# Mutating a minibinder against a DUF6221 family protein

The target was a DUF6221 family protein from Micromonospora.

Target sequence: MTDDFTPWLRARLDAREALARAAATEYPGGSGLHWEARNGSVTPTNPVDSNPVADAAGWGSLGDATAAHIADNDPARVLAAVAATRRRVDLHQPVTLRKGGGADYFVTARVCMTCGGSDASFNDGTPAMRAAAYPCPTLRLEALPYATHPGYRPEWSTQ

Starting binder: MDYREVVFRMIRAVDEEDDNEDQDELYNQAVIAGMKVLYLSQTGDDDGAERVFKKMIKVIKKLQ

The two are predicted to dock like this:
Amino acid sequence: MTDDFTPWLRARLDAREALARAAATEYPGGSGLHWEARNGSVTPTNPVDSNPVADAAGWGSLGDATAAHIADNDPARVLAAVAATRRRVDLHQPVTLRKGGGADYFVTARVCMTCGGSDASFNDGTPAMRAAAYPCPTLRLEALPYATHPGYRPEWSTQ
Amino acid sequence: MDYREVVFRMIRAVDEEDDNEDQDELYNQAVIAGMKVLYLSQTGDDDGAERVFKKMIKVIKKLQ
Repeated sequence: MTDDFTPWLRARLDAREALARAAATEYPGGSGLHWEARNGSVTPTNPVDSNPVADAAGWGSLGDATAAHIADNDPARVLAAVAATRRRVDLHQPVTLRKGGGADYFVTARVCMTCGGSDASFNDGTPAMRAAAYPCPTLRLEALPYATHPGYRPEWSTQ
Repeated sequence: MDYREVVFRMIRAVDEEDDNEDQDELYNQAVIAGMKVLYLSQTGDDDGAERVFKKMIKVIKKLQ
């Protein structure tokens, strides 16, 4: 059985990373990684004399809350969030238990290697465990920000 | 020891080598042992992780 959750989520992370890096590289030397709100606009933090990241059209200024929100979501923040999610994907990788093995017949054939281990046990000659279904609850939460993207499957959001 | 990379590599190798259903029970035993190794390592029980890892190796040898 093909695992379509993991490659789908990784593609979302890759796309988000690519956008953050592209935005940052519009400023020389990676100086666009960090933003600050200042005087009704958003600018790179270093160097401070660069063109604004965001400004109001024409004659206005960004509201203080809007500018602060934009600055708080700079490329460095996005890259850190993507990196954390990738680490969680790597920690919660799927494995397929084969039909008729030591696994409980009532669980899915695909389990999270990390979530399943807390119930793992060895019996005489045959390990027994309750398997955690993949995608596991942790990864389902990580996928929620992308629930409006093409290919998201409603069964991944079990509540 | 960093069990995560080793455990995943060992399971991948066994899964790719043979899909003979007569060995599905041993394969599942190897997977379940690997899951236990990772759990014990993550919760700080390195001695337990090593003991279960040795059992995992024994199961994998029966598959080969």

All structures and effects on binding were computed, and none was measured.

## 1. Positions 15, 19 and 24

The first mutant changed the binder's aspartate 15 to glutamate, aspartate 19 to glutamine and aspartate 24 to phenylalanine. Asp15 and Asp24 had formed salt bridges with target Arg98, which Asp19 only grazed. Predicted binding improved over the starting design, and this became the running best.

Glu15 hydrogen-bonded to the target's Thr96 backbone and Arg98, Gln19 hydrogen-bonded to Arg98, and Phe24 lay against Arg98 and Lys99. Together, these contacts apparently outweighed the lost salt bridges.

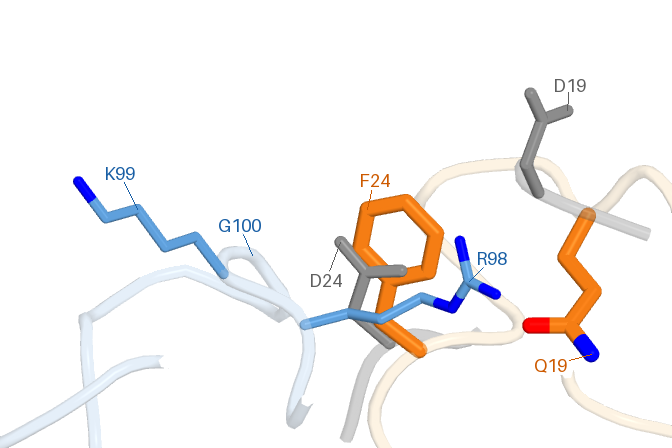
Aspartate 24 to phenylalanine and aspartate 19 to glutamine near target Arg98 and Lys99, with old side chains gray, new ones orange and target residues blue. In every panel, a dashed line is a polar contact in that particular model; the description keeps to bonds found in a majority of the models.

## 2. Positions 20, 24, 28 and 36

This mutant combined asparagine 20 to aspartate, phenylalanine 24 to tyrosine, asparagine 28 to phenylalanine and lysine 36 to arginine. Asn20 had no steady partner, Phe24 touched target Arg98 and Lys99, and Asn28 and Lys36 hydrogen-bonded to the target backbone at Arg98 and Ala120, respectively.

The model suggested that binding was greatly diminished, and gave no reliable pose. Losing Asn28's hydrogen-bonding amide was one possible cause.

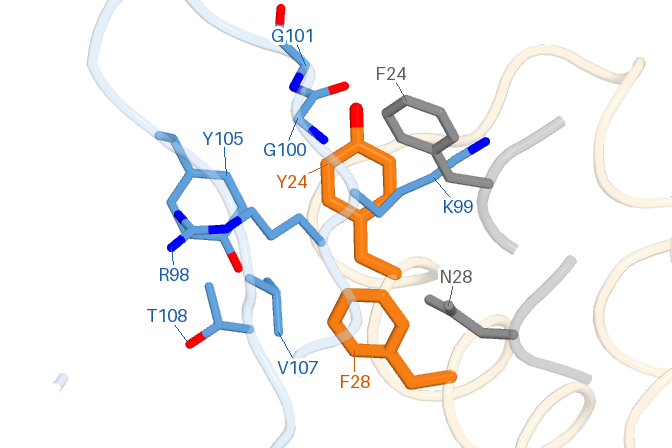
Asparagine 28 to phenylalanine and phenylalanine 24 to tyrosine near target Arg98 to Gly101.

## 3. Position 35

Methionine 35 to lysine replaced a side chain nestled against target Val111, Met113 and Gly116. The complex was predicted to be looser than with the running best.

Lys35 hydrogen-bonded to the target backbone at Cys112, Met113 and Cys115, but kept only Met113 as a packing partner. Those bonds probably could not repay the cost of putting a charge in a greasy site.

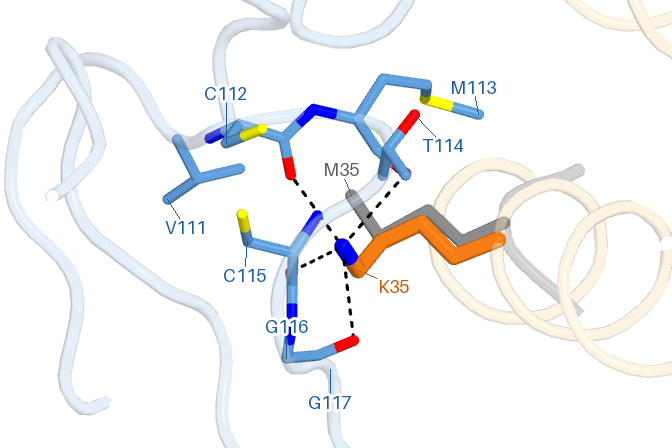
Methionine 35 to lysine beside target Val111 to Gly117.

## 4. Position 36

Lysine 36 to tyrosine removed the amine that could bond to target Ala120's backbone. Computed binding deteriorated versus the running best.

The ring touched target Ser118, Pro127, Ala128 and Met129, while the binder's Met35 and Tyr39 lost Gly116 and Gly117. Its bulk may have disturbed the neighboring fit.

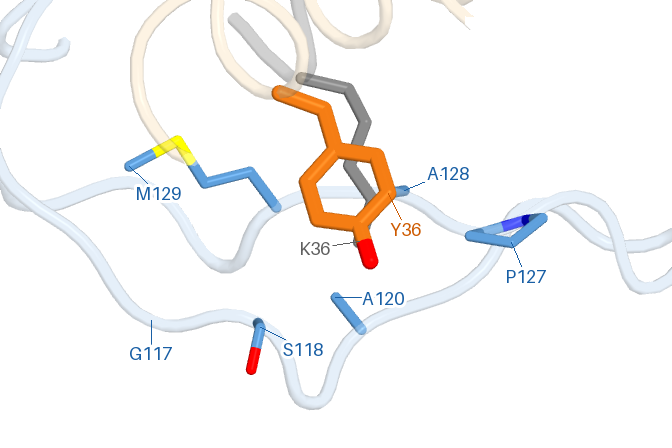
Lysine 36 to tyrosine near target Ser118, Ala120 and Pro127 to Met129.

## 5. Position 12

Arginine 12 to phenylalanine replaced a helix 1 residue that hydrogen-bonded to target Gln93 and the Pro94 backbone. According to the model, this likely enhanced binding, so it was carried forward.

Phe12 rested on target Gln93, Val95 and Met113. Covering this largely nonpolar patch seemed worth more than arginine's hydrogen bonds.

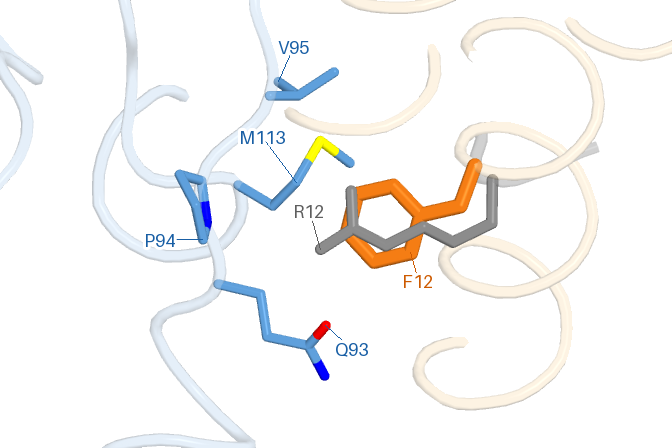
Arginine 12 to phenylalanine near target Gln93, Val95 and Met113.

## 6. Position 32

Isoleucine 32 to phenylalanine enlarged a residue that leaned on target Phe122. The modelled complex was about as tight as with the running best, which stayed unchanged.

The ring met target Leu97, Pro127 and Ala128 instead, and the binder's Phe12 lost Val95. Gains and losses may have cancelled.

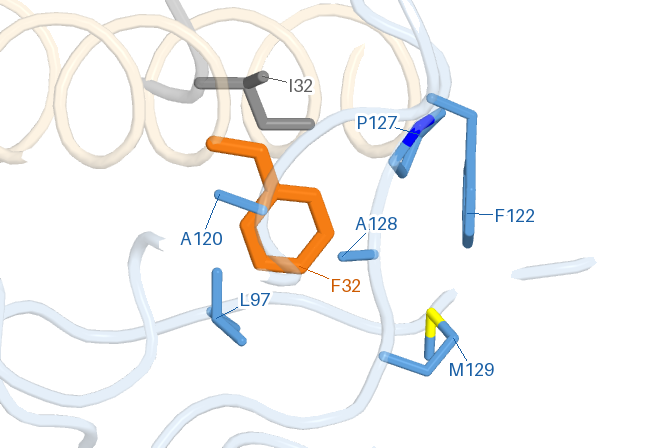
Isoleucine 32 to phenylalanine near target Leu97, Phe122 and Pro127.

## 7. Position 31

Valine 31 to tyrosine altered a helix 2 residue seated on target Val95 and Leu97. Predicted binding deteriorated sharply, with no dependable pose. Most likely, a space that suited valine could not hold a large ring.

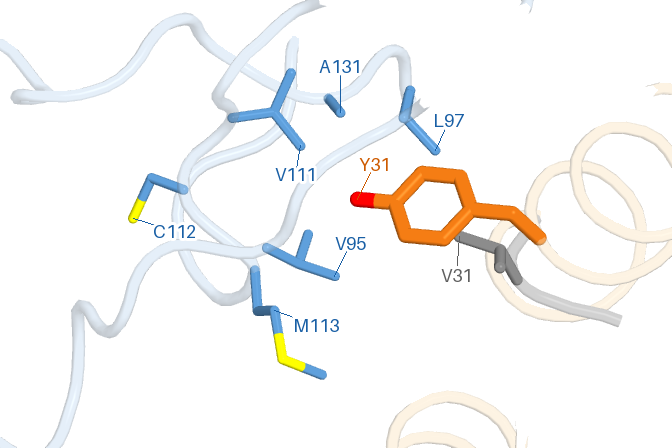
Valine 31 to tyrosine near target Val95, Leu97 and Val111.

## 8. Positions 12, 24 and 39

Next came phenylalanine 12 to isoleucine, phenylalanine 24 to leucine and tyrosine 39 to phenylalanine. The old rings covered, respectively, the target's Gln93/Val95/Met113 patch, Arg98, and Gly117 with Ser118. The model indicated much weaker binding.

Leu24 and Phe39 kept the same partners, but Ile12 merely brushed Gln93. That made position 12 the leading suspect, though it was not isolated.

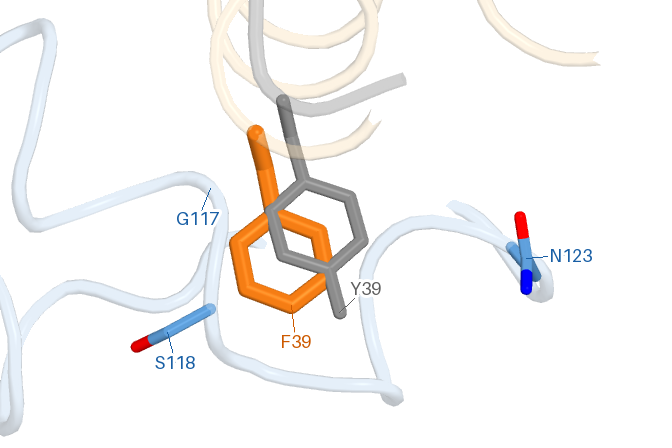
Tyrosine 39 to phenylalanine near target Gly117, Ser118 and Asn123.

## 9. Positions 12, 35 and 38

This mutant carried phenylalanine 12 to arginine, methionine 35 to isoleucine and leucine 38 to lysine. All the old side chains touched target Met113. The complex was expected to be far looser, and its pose was unresolved.

Besides undoing the gain at position 12, the mutations probably stripped nonpolar cover from Met113.

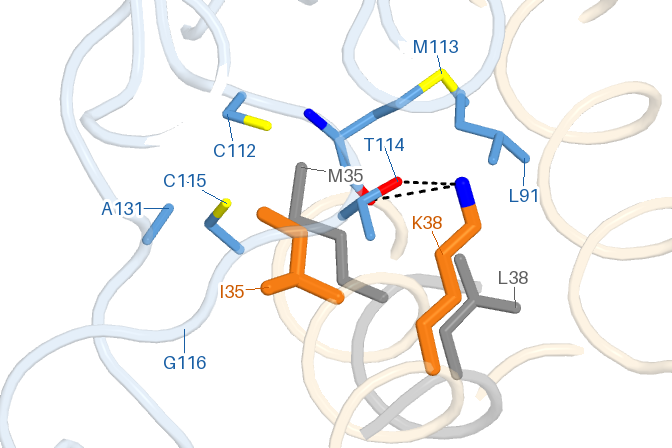
Methionine 35 to isoleucine and leucine 38 to lysine around target Met113.

## 10. Positions 8, 27 and 39

The mutations were phenylalanine 8 to methionine, tyrosine 27 to phenylalanine and tyrosine 39 to lysine. On the target, Phe8 spanned Leu91, Gln93 and Met113, Tyr27 touched Arg98 and hydrogen-bonded to the Thr96 backbone, and Tyr39 covered Gly117 and Ser118. Computed binding fell below the running best.

Phe27 lay on Val95 and Arg98, and Lys39 on Met129. Met8 retained only Met113, which the binder's Phe12 lost, so thinner packing along helix 1 may have contributed.

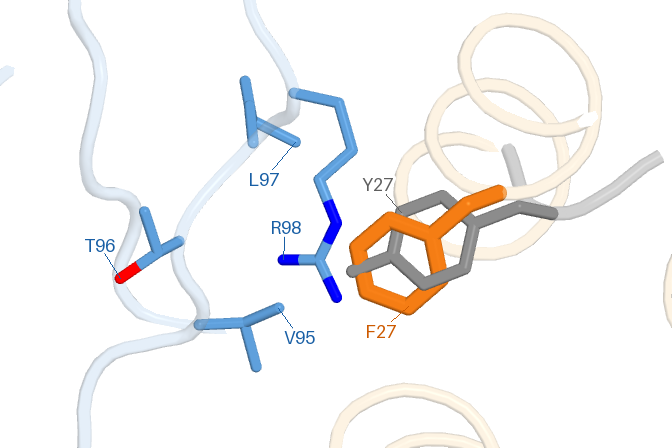
Tyrosine 27 to phenylalanine beside target Val95 to Arg98.

## 11. Positions 8, 16, 35 and 39

This mutant joined phenylalanine 8 to alanine, glutamate 16 to aspartate, methionine 35 to glutamate and tyrosine 39 to phenylalanine. Phe8 and Met35 both touched target Met113, Tyr39 covered Gly117 and Ser118, and Glu16 had no regular contact.

By the model's account, binding dropped steeply, with no trustworthy pose. Removing a ring and adding a charge around Met113 were both plausible causes.

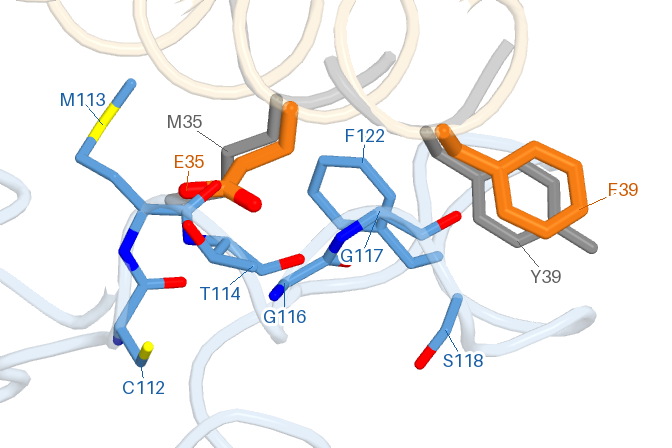
Methionine 35 to glutamate and tyrosine 39 to phenylalanine near target Met113 and Gly117, overlaid on the earlier design's pose.

## 12. Positions 12, 35 and 39

Phenylalanine 12 to tyrosine, methionine 35 to phenylalanine and tyrosine 39 to asparagine came together. Phe12 and Met35 shared target Met113, while Tyr39 lay on Gly117 and Ser118. The predicted complex was much looser and could not be placed reliably.

A rigid ring may not have fitted where flexible methionine did, though the other mutations could also have mattered.

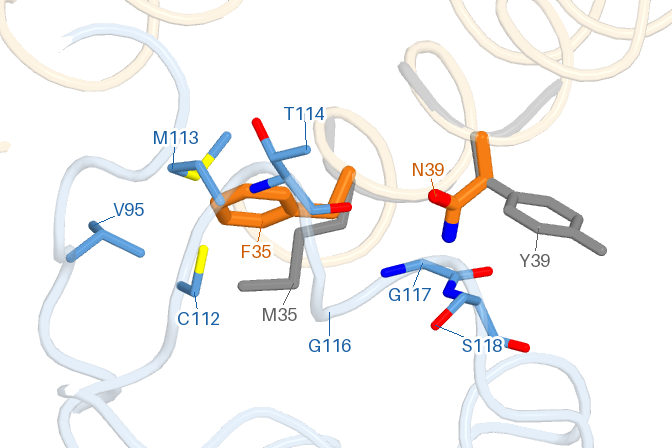
Methionine 35 to phenylalanine and tyrosine 39 to asparagine near target Met113 and Ser118, overlaid on the earlier design's pose.

## 13. Positions 4, 8 and 24

Here the mutations were arginine 4 to isoleucine, phenylalanine 8 to leucine and phenylalanine 24 to leucine. Arg4 and Phe8 touched target Leu91, and Phe24 touched Arg98. Modelled binding deteriorated badly, leaving the pose uncertain.

The shorter side chains may have loosened both ends of the interface at once.

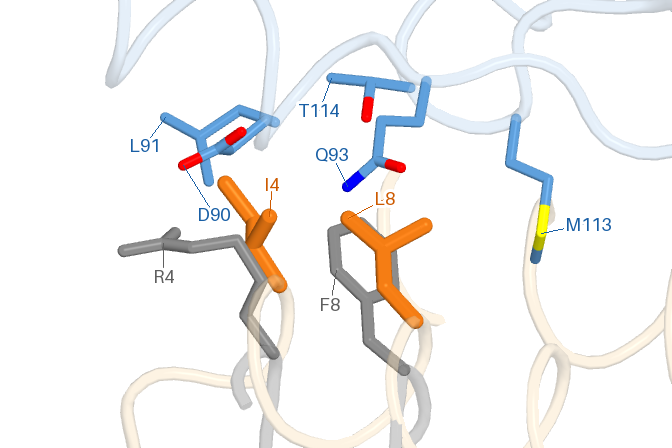
Phenylalanine 8 to leucine and arginine 4 to isoleucine near target Leu91, Gln93 and Met113.

## 14. Positions 27, 32, 36 and 39

This mutant combined tyrosine 27 to phenylalanine, isoleucine 32 to phenylalanine, lysine 36 to serine and tyrosine 39 to lysine. On the target, Tyr27 contacted Thr96 and Arg98, Ile32 Phe122, Lys36 Phe122 and Asn123, and Tyr39 Gly117 and Ser118. The model pointed to enhanced binding, and all four were carried forward.

Phe27 covered Val95 and Arg98, and Phe32 settled among Leu97, Phe106, Pro127, Met129 and Arg130. Ser36 and Lys39 hydrogen-bonded to the backbone of Ser118 and Gly116, respectively. Phe32 alone had made little difference, and Phe27 and Lys39 had appeared in a losing mutant, so the gain may have depended on the combination.

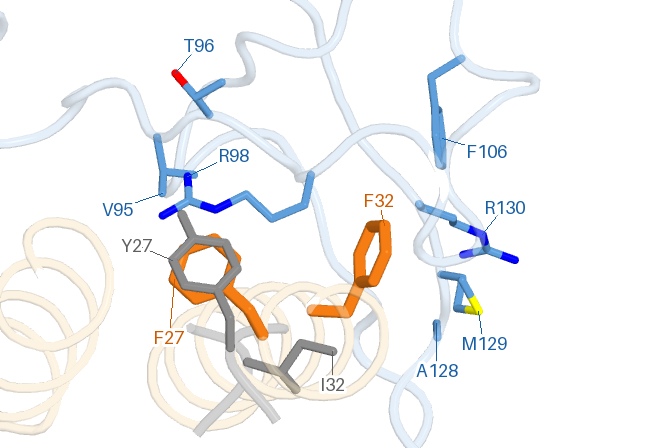
Isoleucine 32 to phenylalanine and tyrosine 27 to phenylalanine near target Val95, Arg98, Phe106 and Met129.

## 15. Position 18

Aspartate 18 to threonine changed a loop residue with no lasting target contact. The computed complex was looser than with the running best.

Thr18 hydrogen-bonded to target Arg98, but the binder's Gln19 stopped doing so. This swap, plus the loss of negative charge near the arginine, may have been a poor trade.

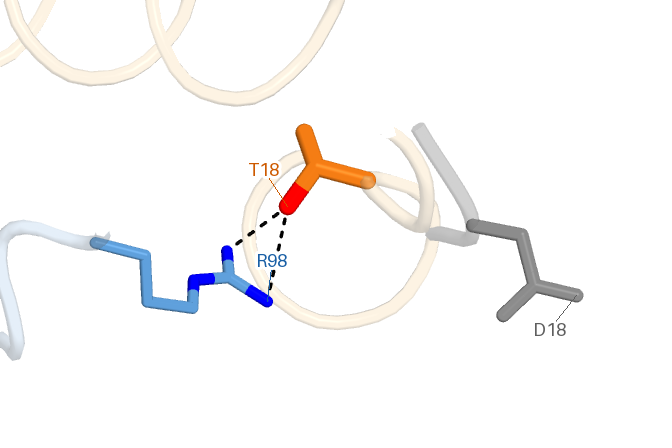
Aspartate 18 to threonine beside target Arg98.

## 16. Position 38

Leucine 38 to arginine replaced a residue that only skimmed target Met113 and Thr114. Predicted binding fell far below the running best.

Arg38 hydrogen-bonded to Thr114, while the binder's Phe32 lost Phe106 and Arg130, and Glu25 lost Gly101. A long, charged side chain here may have shifted helix 2.

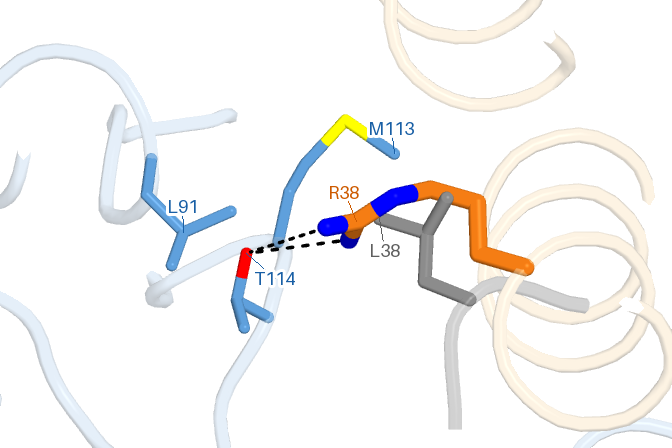
Leucine 38 to arginine near target Leu91, Met113 and Thr114.

## 17. Positions 33, 35 and 42

The mutations were alanine 33 to valine, methionine 35 to leucine and glutamine 42 to methionine. Ala33 touched target Pro127, Met35 sat against Val111, Met113 and Gly116, and Gln42 had no steady partner.

The model implied greatly diminished binding and settled on no pose. Branched side chains at 33 or 35 may have crowded the interface.

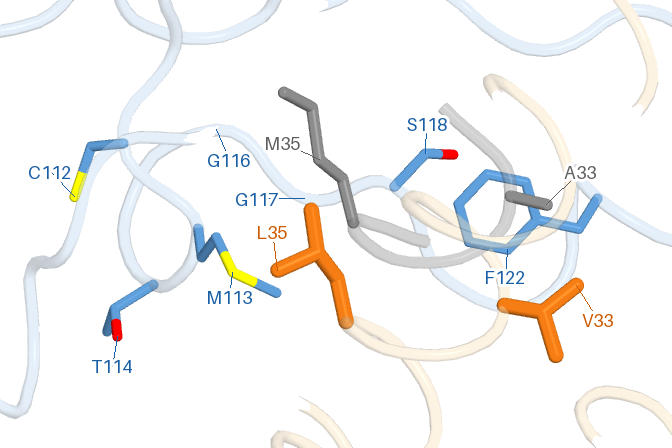
Methionine 35 to leucine and alanine 33 to valine, with target Met113, Gly116 and Phe122.

## 18. Position 32

Phenylalanine 32 to tyrosine added a hydroxyl to the ring lodged among target Leu97, Phe106, Pro127, Met129 and Arg130. The complex was predicted to be looser.

Tyr32 kept only Met129, suggesting that the hydroxyl was poorly accommodated in this mostly nonpolar site.

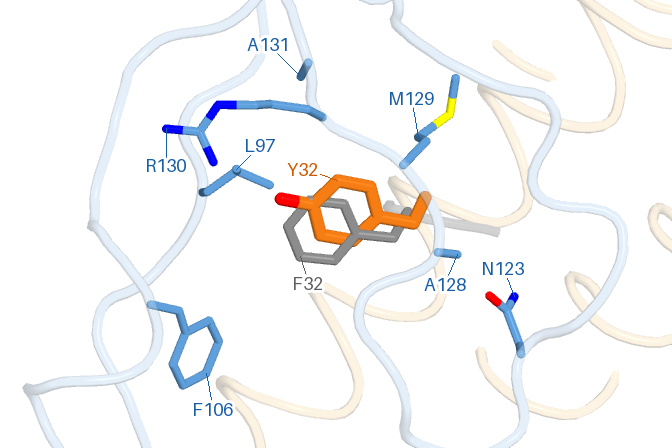
Phenylalanine 32 to tyrosine near target Leu97, Phe106 and Met129.

## 19. Positions 12, 15, 24 and 42

This mutant carried phenylalanine 12 to threonine, glutamate 15 to serine, phenylalanine 24 to tyrosine and glutamine 42 to lysine. On the target, Phe12 touched Gln93 and Met113, Glu15 Val95, Thr96 and Arg98, Phe24 Arg98, and Gln42 nothing consistently. Computed binding deteriorated severely.

Tyr24 lay on Arg98 and Lys99, but Thr12 and Lys42 had no steady partners, and Ser15 kept only its backbone bond to Arg98. The binder's Phe8 also lost Leu91 and Met113, so helix 1 had probably lost much of its grip.

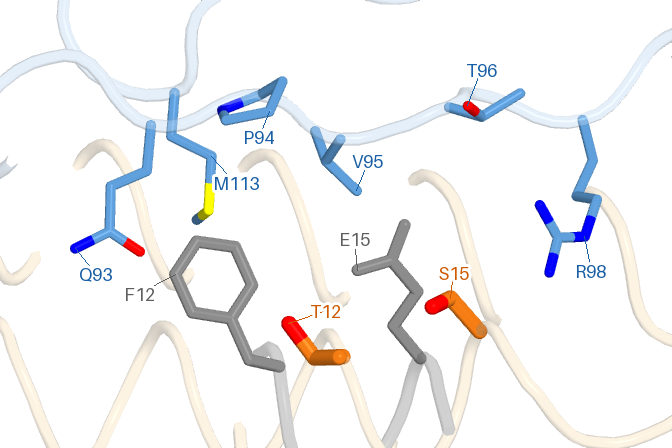
Glutamate 15 to serine and phenylalanine 12 to threonine near target Gln93, Val95, Thr96 and Met113.

## What this target wants from a binder

The overall best was mutant 14, which included the mutations from mutants 1 and 5. It had a confidently modelled interface and was predicted to bind far better than the starting design.

Final binder: MDYREVVFRMIFAVEEEDQNEDQFELFNQAVFAGMSVLKLSQTGDDDGAERVFKKMIKVIKKLQ

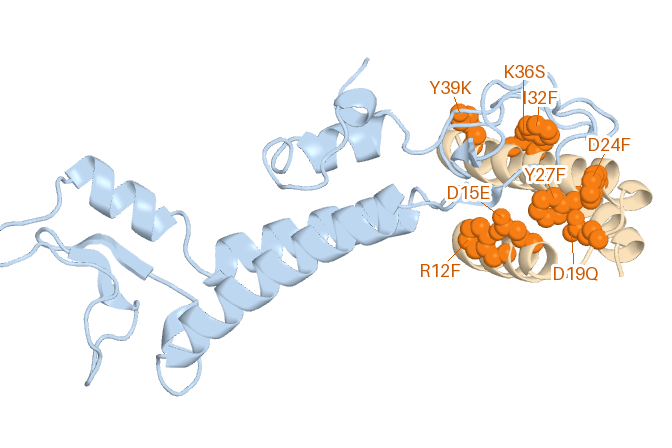
The final complex, with the target pale blue, the binder pale orange and side chains that differ from the start as orange spheres.

The predictions favored nonpolar cover for the target's Val95, Leu97 and Met113: phenylalanine at binder positions 8 and 12, small valine at 31 and flexible methionine at 35. Phenylalanine also suited position 32, reaching toward target Phe106 and Met129.

Around target Arg98, they favored the binder's Glu15, Gln19 and Asn28 for hydrogen bonds, with Phe24 and Phe27 for packing. Ser36 and Lys39 bonded to the backbone of the target's Gly116 to Ser118 loop. Support for these residues came from combined mutants, so their individual value remained uncertain.

The predictions argued against positive charge at binder positions 35 and 38, tyrosine at 31, 32 or 36, and threonine at 18. Every mutant that replaced Phe8, Phe12 or Met35 fared worse, and new hydrogen bonds did not rescue those that lost nonpolar packing.